Side-chain swaps in a minibinder against TsaE

The target was the tRNA threonylcarbamoyladenosine biosynthesis protein TsaE from Ignavibacteria.

Target sequence: MKIPEFEIFSNCEAETKEAAAKLSEEIEEGDIFALTGDLGAGKTTFIKAVVKSIGIDDSNSPSFALVNVYRGRKKIYHFDFYRINKVEELYDIGFDEYLSDESSVKFIEWAELFPEILPGQYYQIKFEYVNNSKRKITLKHVQN

Starting binder sequence: MTLEELVAQPEPSLLDVVSFLAEEVLERSGRSRRRGRSGRRRRRRRRRTIARILIREGRDLREVVEERLAAQ

Backbone model:
Amino acid sequence: MKIPEFEIFSNCEAETKEAAAKLSEEIEEGDIFALTGDLGAGKTTFIKAVVKSIGIDDSNSPSFALVNVYRGRKKIYHFDFYRINKVEELYDIGFDEYLSDESSVKFIEWAELFPEILPGQYYQIKFEYVNNSKRKITLKHVQN
Amino acid sequence: MTLEELVAQPEPSLLDVVSFLAEEVLERSGRSRRRGRSGRRRRRRRRRTIARILIREGRDLREVVEERLAAQ
């Protein structure tokens, strides 16, 4: 895994977007990002900022609650497990096929709800509440 | 889930639409009555195929449901 681990503090949405833009410069095909943190912690804002920073125009991309696909310089899957009740539902839509697609980048929100689906190696991005406007954003390597 | 239940949803989920379409295809082919491991594999394979198509094409699920309603 080539992306260096980091820890930063974000004081506003703009700083969260800046962190996303910096990450976007290092993302490679096949990278898997599991995002964890409370509802409203900035996970979706971060992912959308990555997509925008890569130069993907998503104005015509329909959004599913479970999955969104962005196509441009890179292919990005954005999964959100919040509404999933059983891991079998992920297998029913072929999530394992998307996860193993080495040509794509995956961002998975609420990945901790189904840890058994995650691969042997991935990046974890954790969003932690510090105060009303401040969040701690941590990227680390996970190896199982 | 039935078509009537899907039509009643303002924003149908991918899982519900995929499951409905997969069962519809199997019923037309006469394969929906299969049981056990073989039946489970057929239903899952069909769901995966349909999901792949919908995700690749970026179809509006509400339009998909409405198209099925109009086809009845």

Every structure, and every judgment of a swap's effect on binding, was computed rather than measured.

In the R52Y variant, the predicted interaction with the target was greatly weakened. R52, in helix 3 of the binder, had formed a salt bridge with target E97, and with tyrosine there the binder could not be placed reliably. A neutral ring probably could not replace a flexible, positive side chain beside this acidic residue. The starting sequence remained the working design.

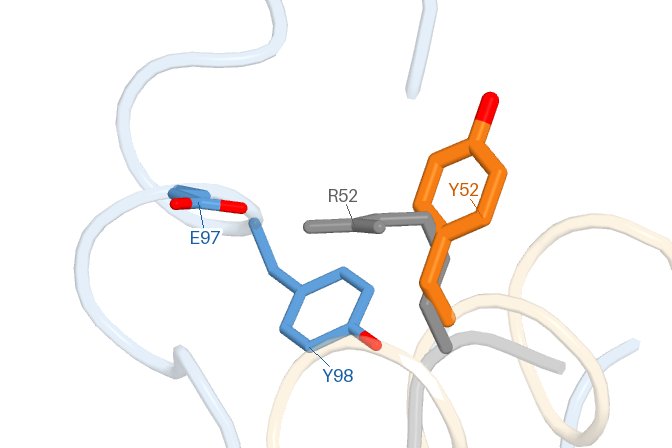
R52Y near target E97 and Y98, with the old side chain gray, the new one orange and target residues blue. Each close-up shows one of several predicted models, with close polar atoms joined by dashes; the description keeps to bonds found in a majority of the models.

The binder bearing R47E was predicted to stick to the target far worse than the working design. R47, also in helix 3, had paired with target D92, whereas the variant had no dependable binding position. Reversing the charge likely turned attraction into repulsion between carboxylates.

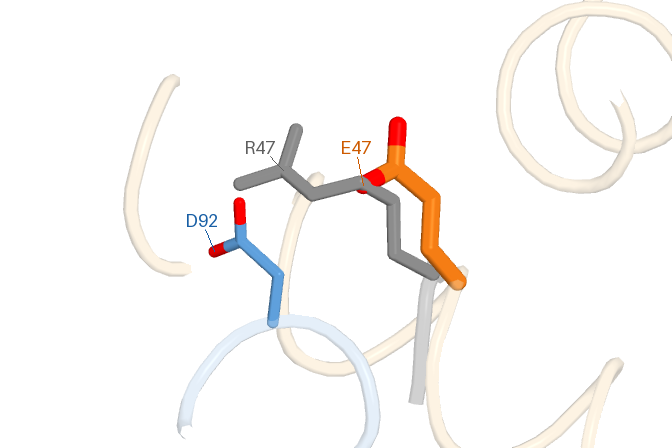
R47E, laid onto the earlier design's pose, near target D92.

Relative to the working design, L54V gave a poorer predicted binder. L54 in helix 3 had only grazed target F64, yet with valine the arrangement of the complex became uncertain. So light a contact hardly explained the loss. Valine is shorter and less suited to helices, and may have disturbed the binder's own packing.

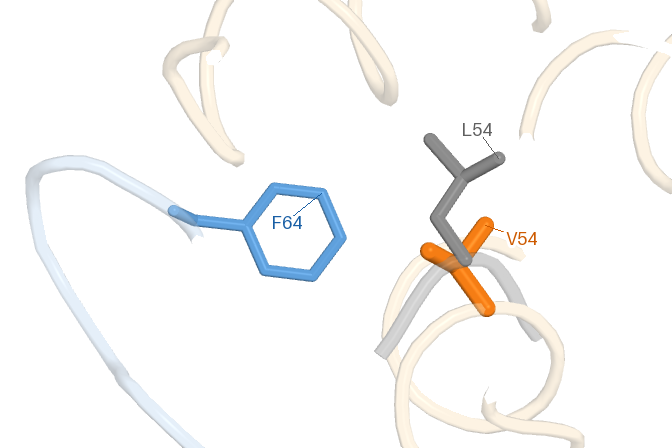
L54V beside target F64.

Upon R44A+A51G+R56N, all in helix 3, the complex was expected to form less readily. R44 had lain against target Y91 and formed a salt bridge with target D92, and alanine kept neither contact. A51 had rested on target I93, whereas glycine merely brushed target Y98. Binder R48 also lost its salt bridge to target D96. N56 kept the backbone hydrogen bond to target R71, packed against that residue and added hydrogen bonds to target R71, K75 and Y77. The losses apparently outweighed these gains, although no swap could be blamed individually.

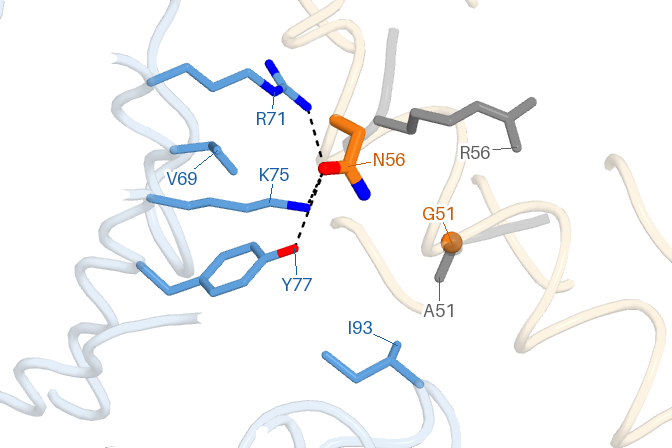
R56N and A51G with target V69, R71, K75, Y77 and I93.

The R56E form of the binder was predicted to grip the target more tightly. Arginine had offered only a backbone hydrogen bond to target R71. Glutamate kept it, formed salt bridges with target R71 and K75, and both hydrogen-bonded to and packed against target Y77. A negative charge seemed to suit this basic patch. Elsewhere, binder L14, R48 and R52 settled against target F64, I93 and Y98, respectively, while binder L15 left target I93. R56E entered the working design.

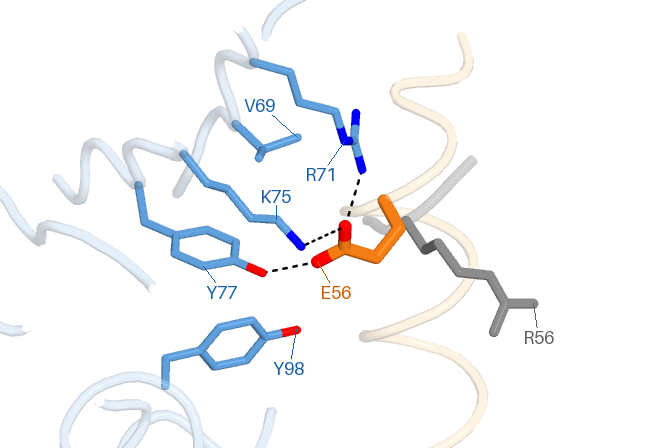
R56E among target V69, R71, K75, Y77 and Y98.

In the L15P+E56R+G58L variant, the computed interaction was much weaker, and no reliable bound structure emerged. L15 in helix 2 had packed against target E89, and G58 in a loop had lightly touched target P62 and F64. Restoring R56 undid the favorable charge pairing with target R71 and K75, which probably explained part of the loss. Proline may also have distorted helix 2, and leucine may have strained the loop.

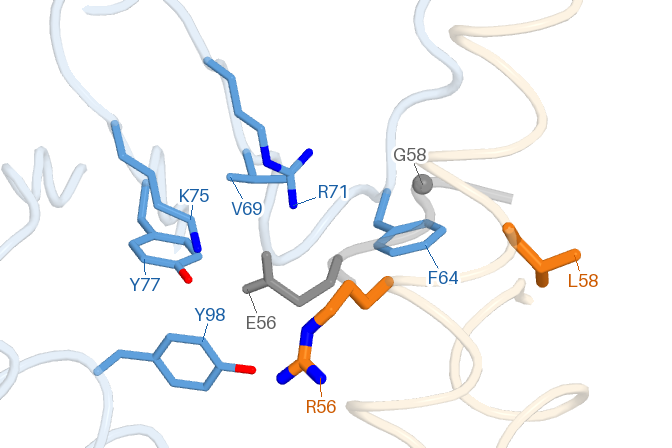
E56R and G58L, laid onto the earlier design's pose, with target residues including F64, R71, K75 and Y77.

The binder bearing L61W was expected to stick less well than the working design. Both side chains at this helix 4 position packed against target F64. With tryptophan, however, binder I55 lost its contact with that ring, while binder L14 gained one with target I93. The bulky indole may have rearranged the neighboring packing without improving the fit.

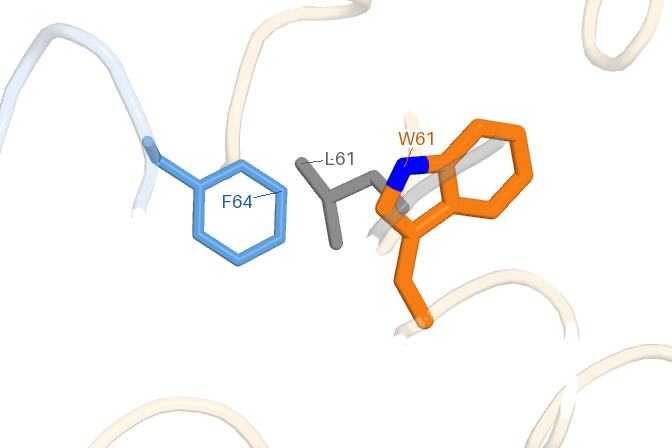
L61W beside target F64.

Relative to the working design, S19Y made a better predicted binder. Serine in helix 2 had made no lasting contact with the target, but tyrosine reached target D92, packing against it and forming a hydrogen bond. Binder R48 gained a backbone-to-backbone hydrogen bond with the same aspartate. Packing was lost between binder R48 and target I93, and between binder I55 and target F64, but the reach of the ring and its hydroxyl apparently more than compensated. S19Y joined R56E in the working design.

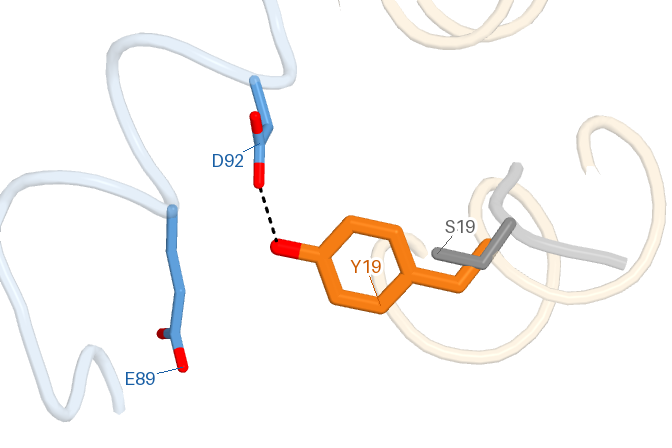
S19Y near target E89 and D92.

With E23R+R42H+R68L, the complex was predicted to form less readily. These positions, in helices 2, 3 and 4 respectively, had no persistent contact with the target before or after the swaps. Binder L61 lost its packing against target F64, while binder L14 gained contact with target I93. The effect was presumably indirect and could not be assigned to any one swap.

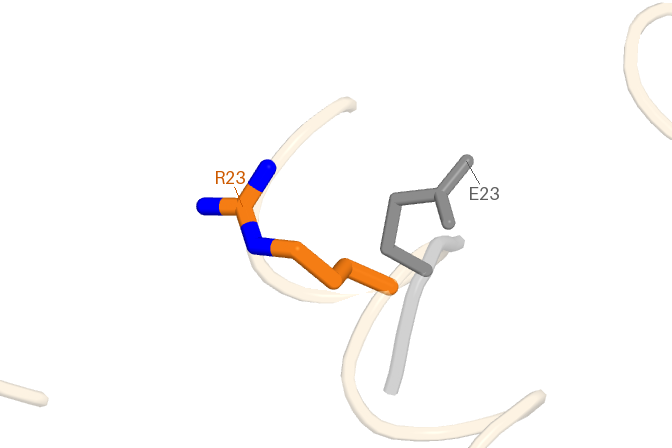
E23R, with no target residue close enough to be drawn.

The E27R form was modelled as gripping the target about as tightly as the working design. Neither side chain at this helix 2 position engaged the target, which probably explained why a charge reversal was tolerated. The swap was not kept.

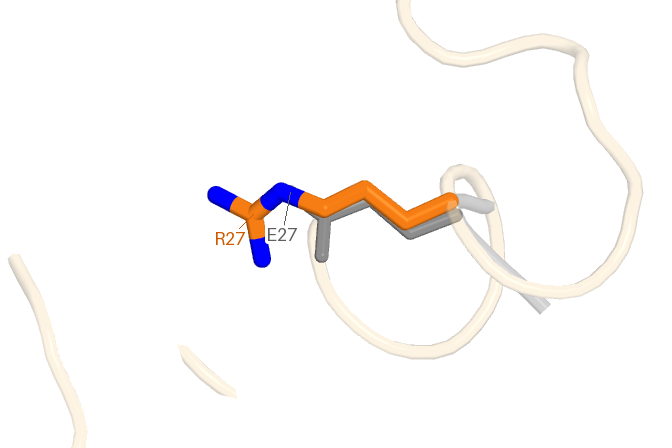
E27R, with no target residue within drawing distance.

In the D60Q variant, the predicted interaction was greatly weakened. D60, in the loop before helix 4, had only skimmed target P62, whereas glutamine packed against it, so the contacts did not explain the result. Aspartate often stabilizes the start of a helix, and it may have served that purpose in this version of the binder.

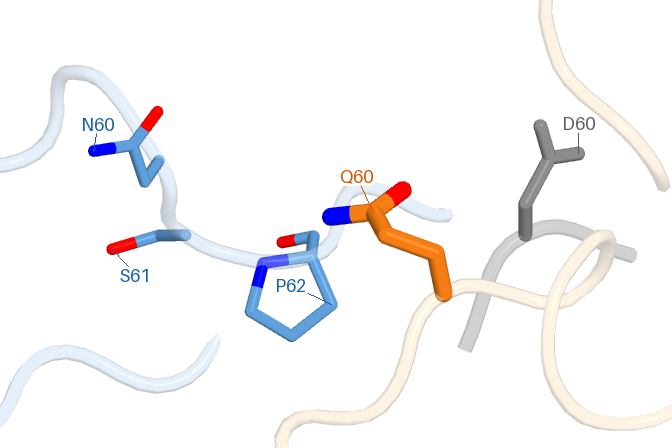
D60Q near target N60, S61 and P62.

The binder bearing S29A+R46A+D60Q was computed to stick worse than the working design. Positions 29 in helix 2 and 46 in helix 3 made no stable target contact in either form, and Q60 lost the aspartate's faint contact with target P62. Given its effect alone, D60Q was the likeliest cause, although the contacts did not show why this loss was milder.

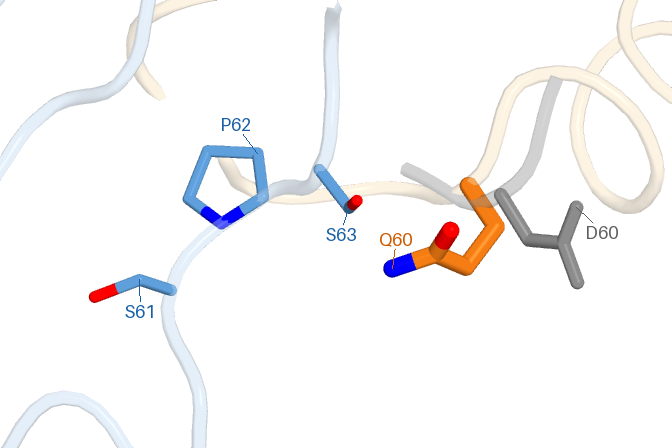
D60Q with target S61, P62 and S63.

Relative to the working design, R47I produced a poorer predicted binder. Isoleucine in helix 3 still packed against target D92 but could not form the arginine's salt bridge. Binder R44 also let go of target Y91 and D92, and binder R48 lost its backbone hydrogen bond to target D92 while gaining contact with target I93. Together with R47E, this suggested that position 47 needed positive charge as well as bulk.

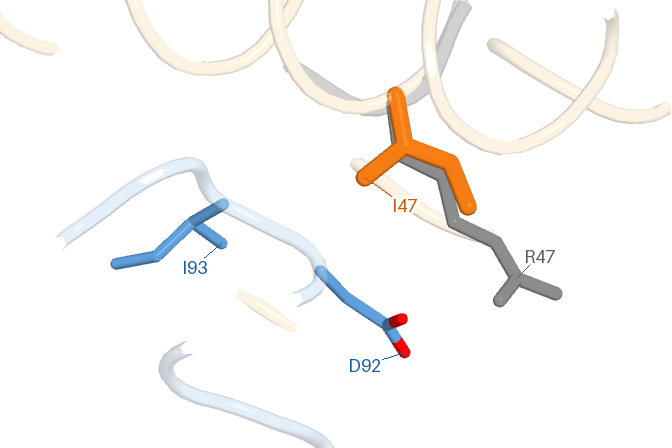
R47I beside target D92 and I93.

Upon V18I+D60Q+L69R, the complex was expected to form far less readily. I18 in helix 2 gained a marginal contact with target I93, Q60 grazed target P62 as aspartate had, and position 69 in helix 4 stayed out of the interface. Binder R48 lost its backbone hydrogen bond with target D92. D60Q was again a plausible contributor, but the shares of the other swaps were unknown.

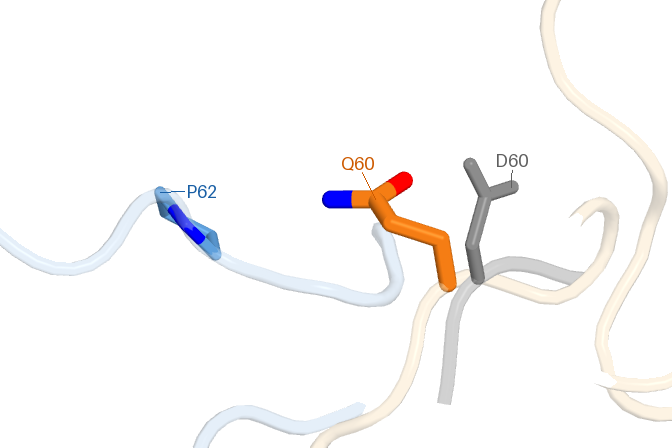
D60Q beside target P62.

The I50V form was predicted to hold the target about as tightly as the working design. Although in helix 3, neither residue made a sustained target contact, and trimming the side chain seemed to cost little. The working design kept I50.

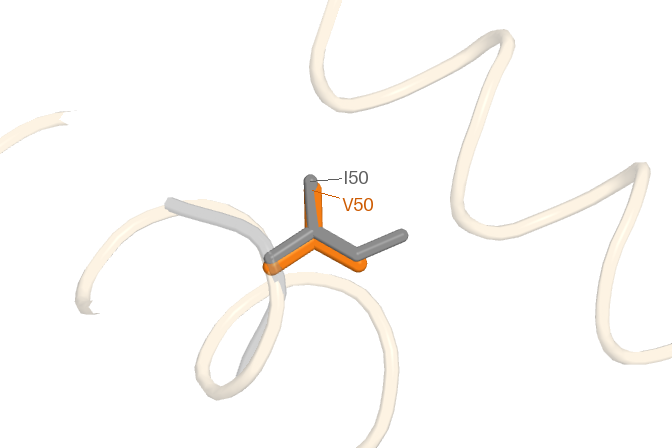
I50V, with no target residue near enough to be shown.

In the D60I variant, the modelled interaction was severely weakened. The loop aspartate had touched target P62 only lightly, yet with isoleucine the binder had no trustworthy placement. As with glutamine, the cause may have lain in the shape of the loop, since isoleucine has no side-chain group to hydrogen-bond with the nearby backbone.

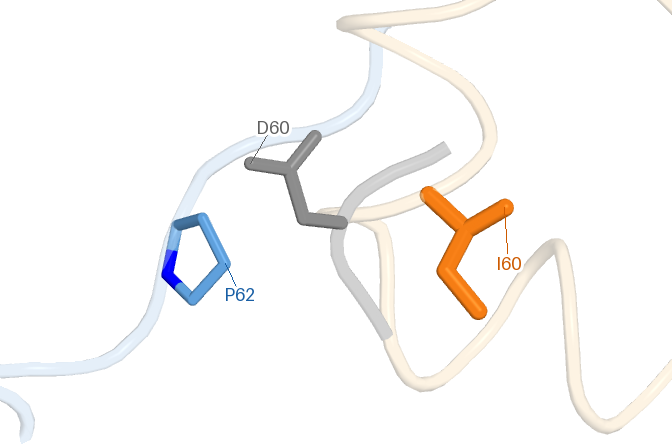
D60I near target P62.

The binder bearing F20Y+D60Q+L61P was predicted to stick better than the working design. In place of the aspartate's light contact with target P62, Q60 hydrogen-bonded to the backbone of target S63. P61 packed against target F64 as leucine had, and position 20 in helix 2 remained without a steady partner. Binder L15 and I55 regained their packing against target I93 and F64, respectively. Proline is often well accommodated at the start of a helix and may have repositioned the loop so that a previously harmful glutamine became useful. Neither L61P nor F20Y was tried alone, however, so the gain belonged to the combination, and all three swaps were kept.

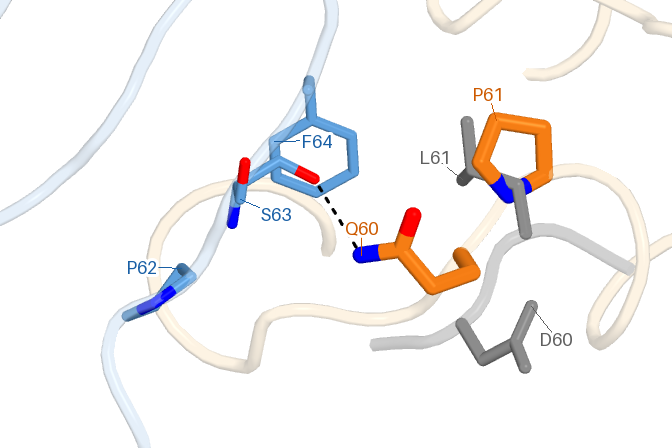
D60Q and L61P with target P62, S63 and F64.

The best design overall carried S19Y+F20Y+R56E+D60Q+L61P. It was predicted to bind far better than the starting design, and its interface was modelled with confidence.

Final binder sequence: MTLEELVAQPEPSLLDVVYYLAEEVLERSGRSRRRGRSGRRRRRRRRRTIARILIEEGRQPREVVEERLAAQ

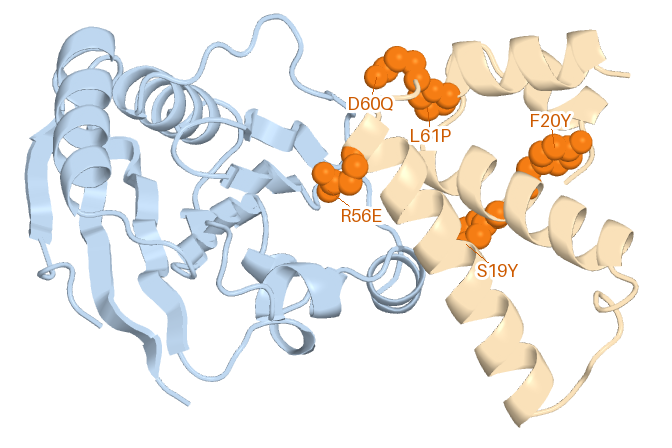
The whole final complex, with the target pale blue, the binder pale orange and side chains that differ from the start as orange spheres.

Taken together, the predictions favored a binder whose helix 3 matched the target's local charges. Arginines at binder positions 44, 47 and 48 faced the acidic stretch containing target D92, D96 and E97, supported by a tyrosine at 19 that reached target D92 from helix 2. Arginine was also preferred to tyrosine at 52, although in the final complex it packed against target Y98 instead of pairing with target E97. Position 56 called for the opposite charge, with glutamate engaging target R71 and Y77.

The predictions also favored nonpolar side chains over the target's hydrophobic surface: binder L15 and A51 on target I93, binder L14 and P61 on target F64, and binder I55 across target F64, V67 and Y98. They argued against removing the positive charge at binder position 47 or 52, returning arginine to 56, shortening L54 to valine or placing tryptophan at 61. Binder D60 was best not replaced by glutamine or isoleucine on its own, since glutamine there was favored only together with P61 and Y20.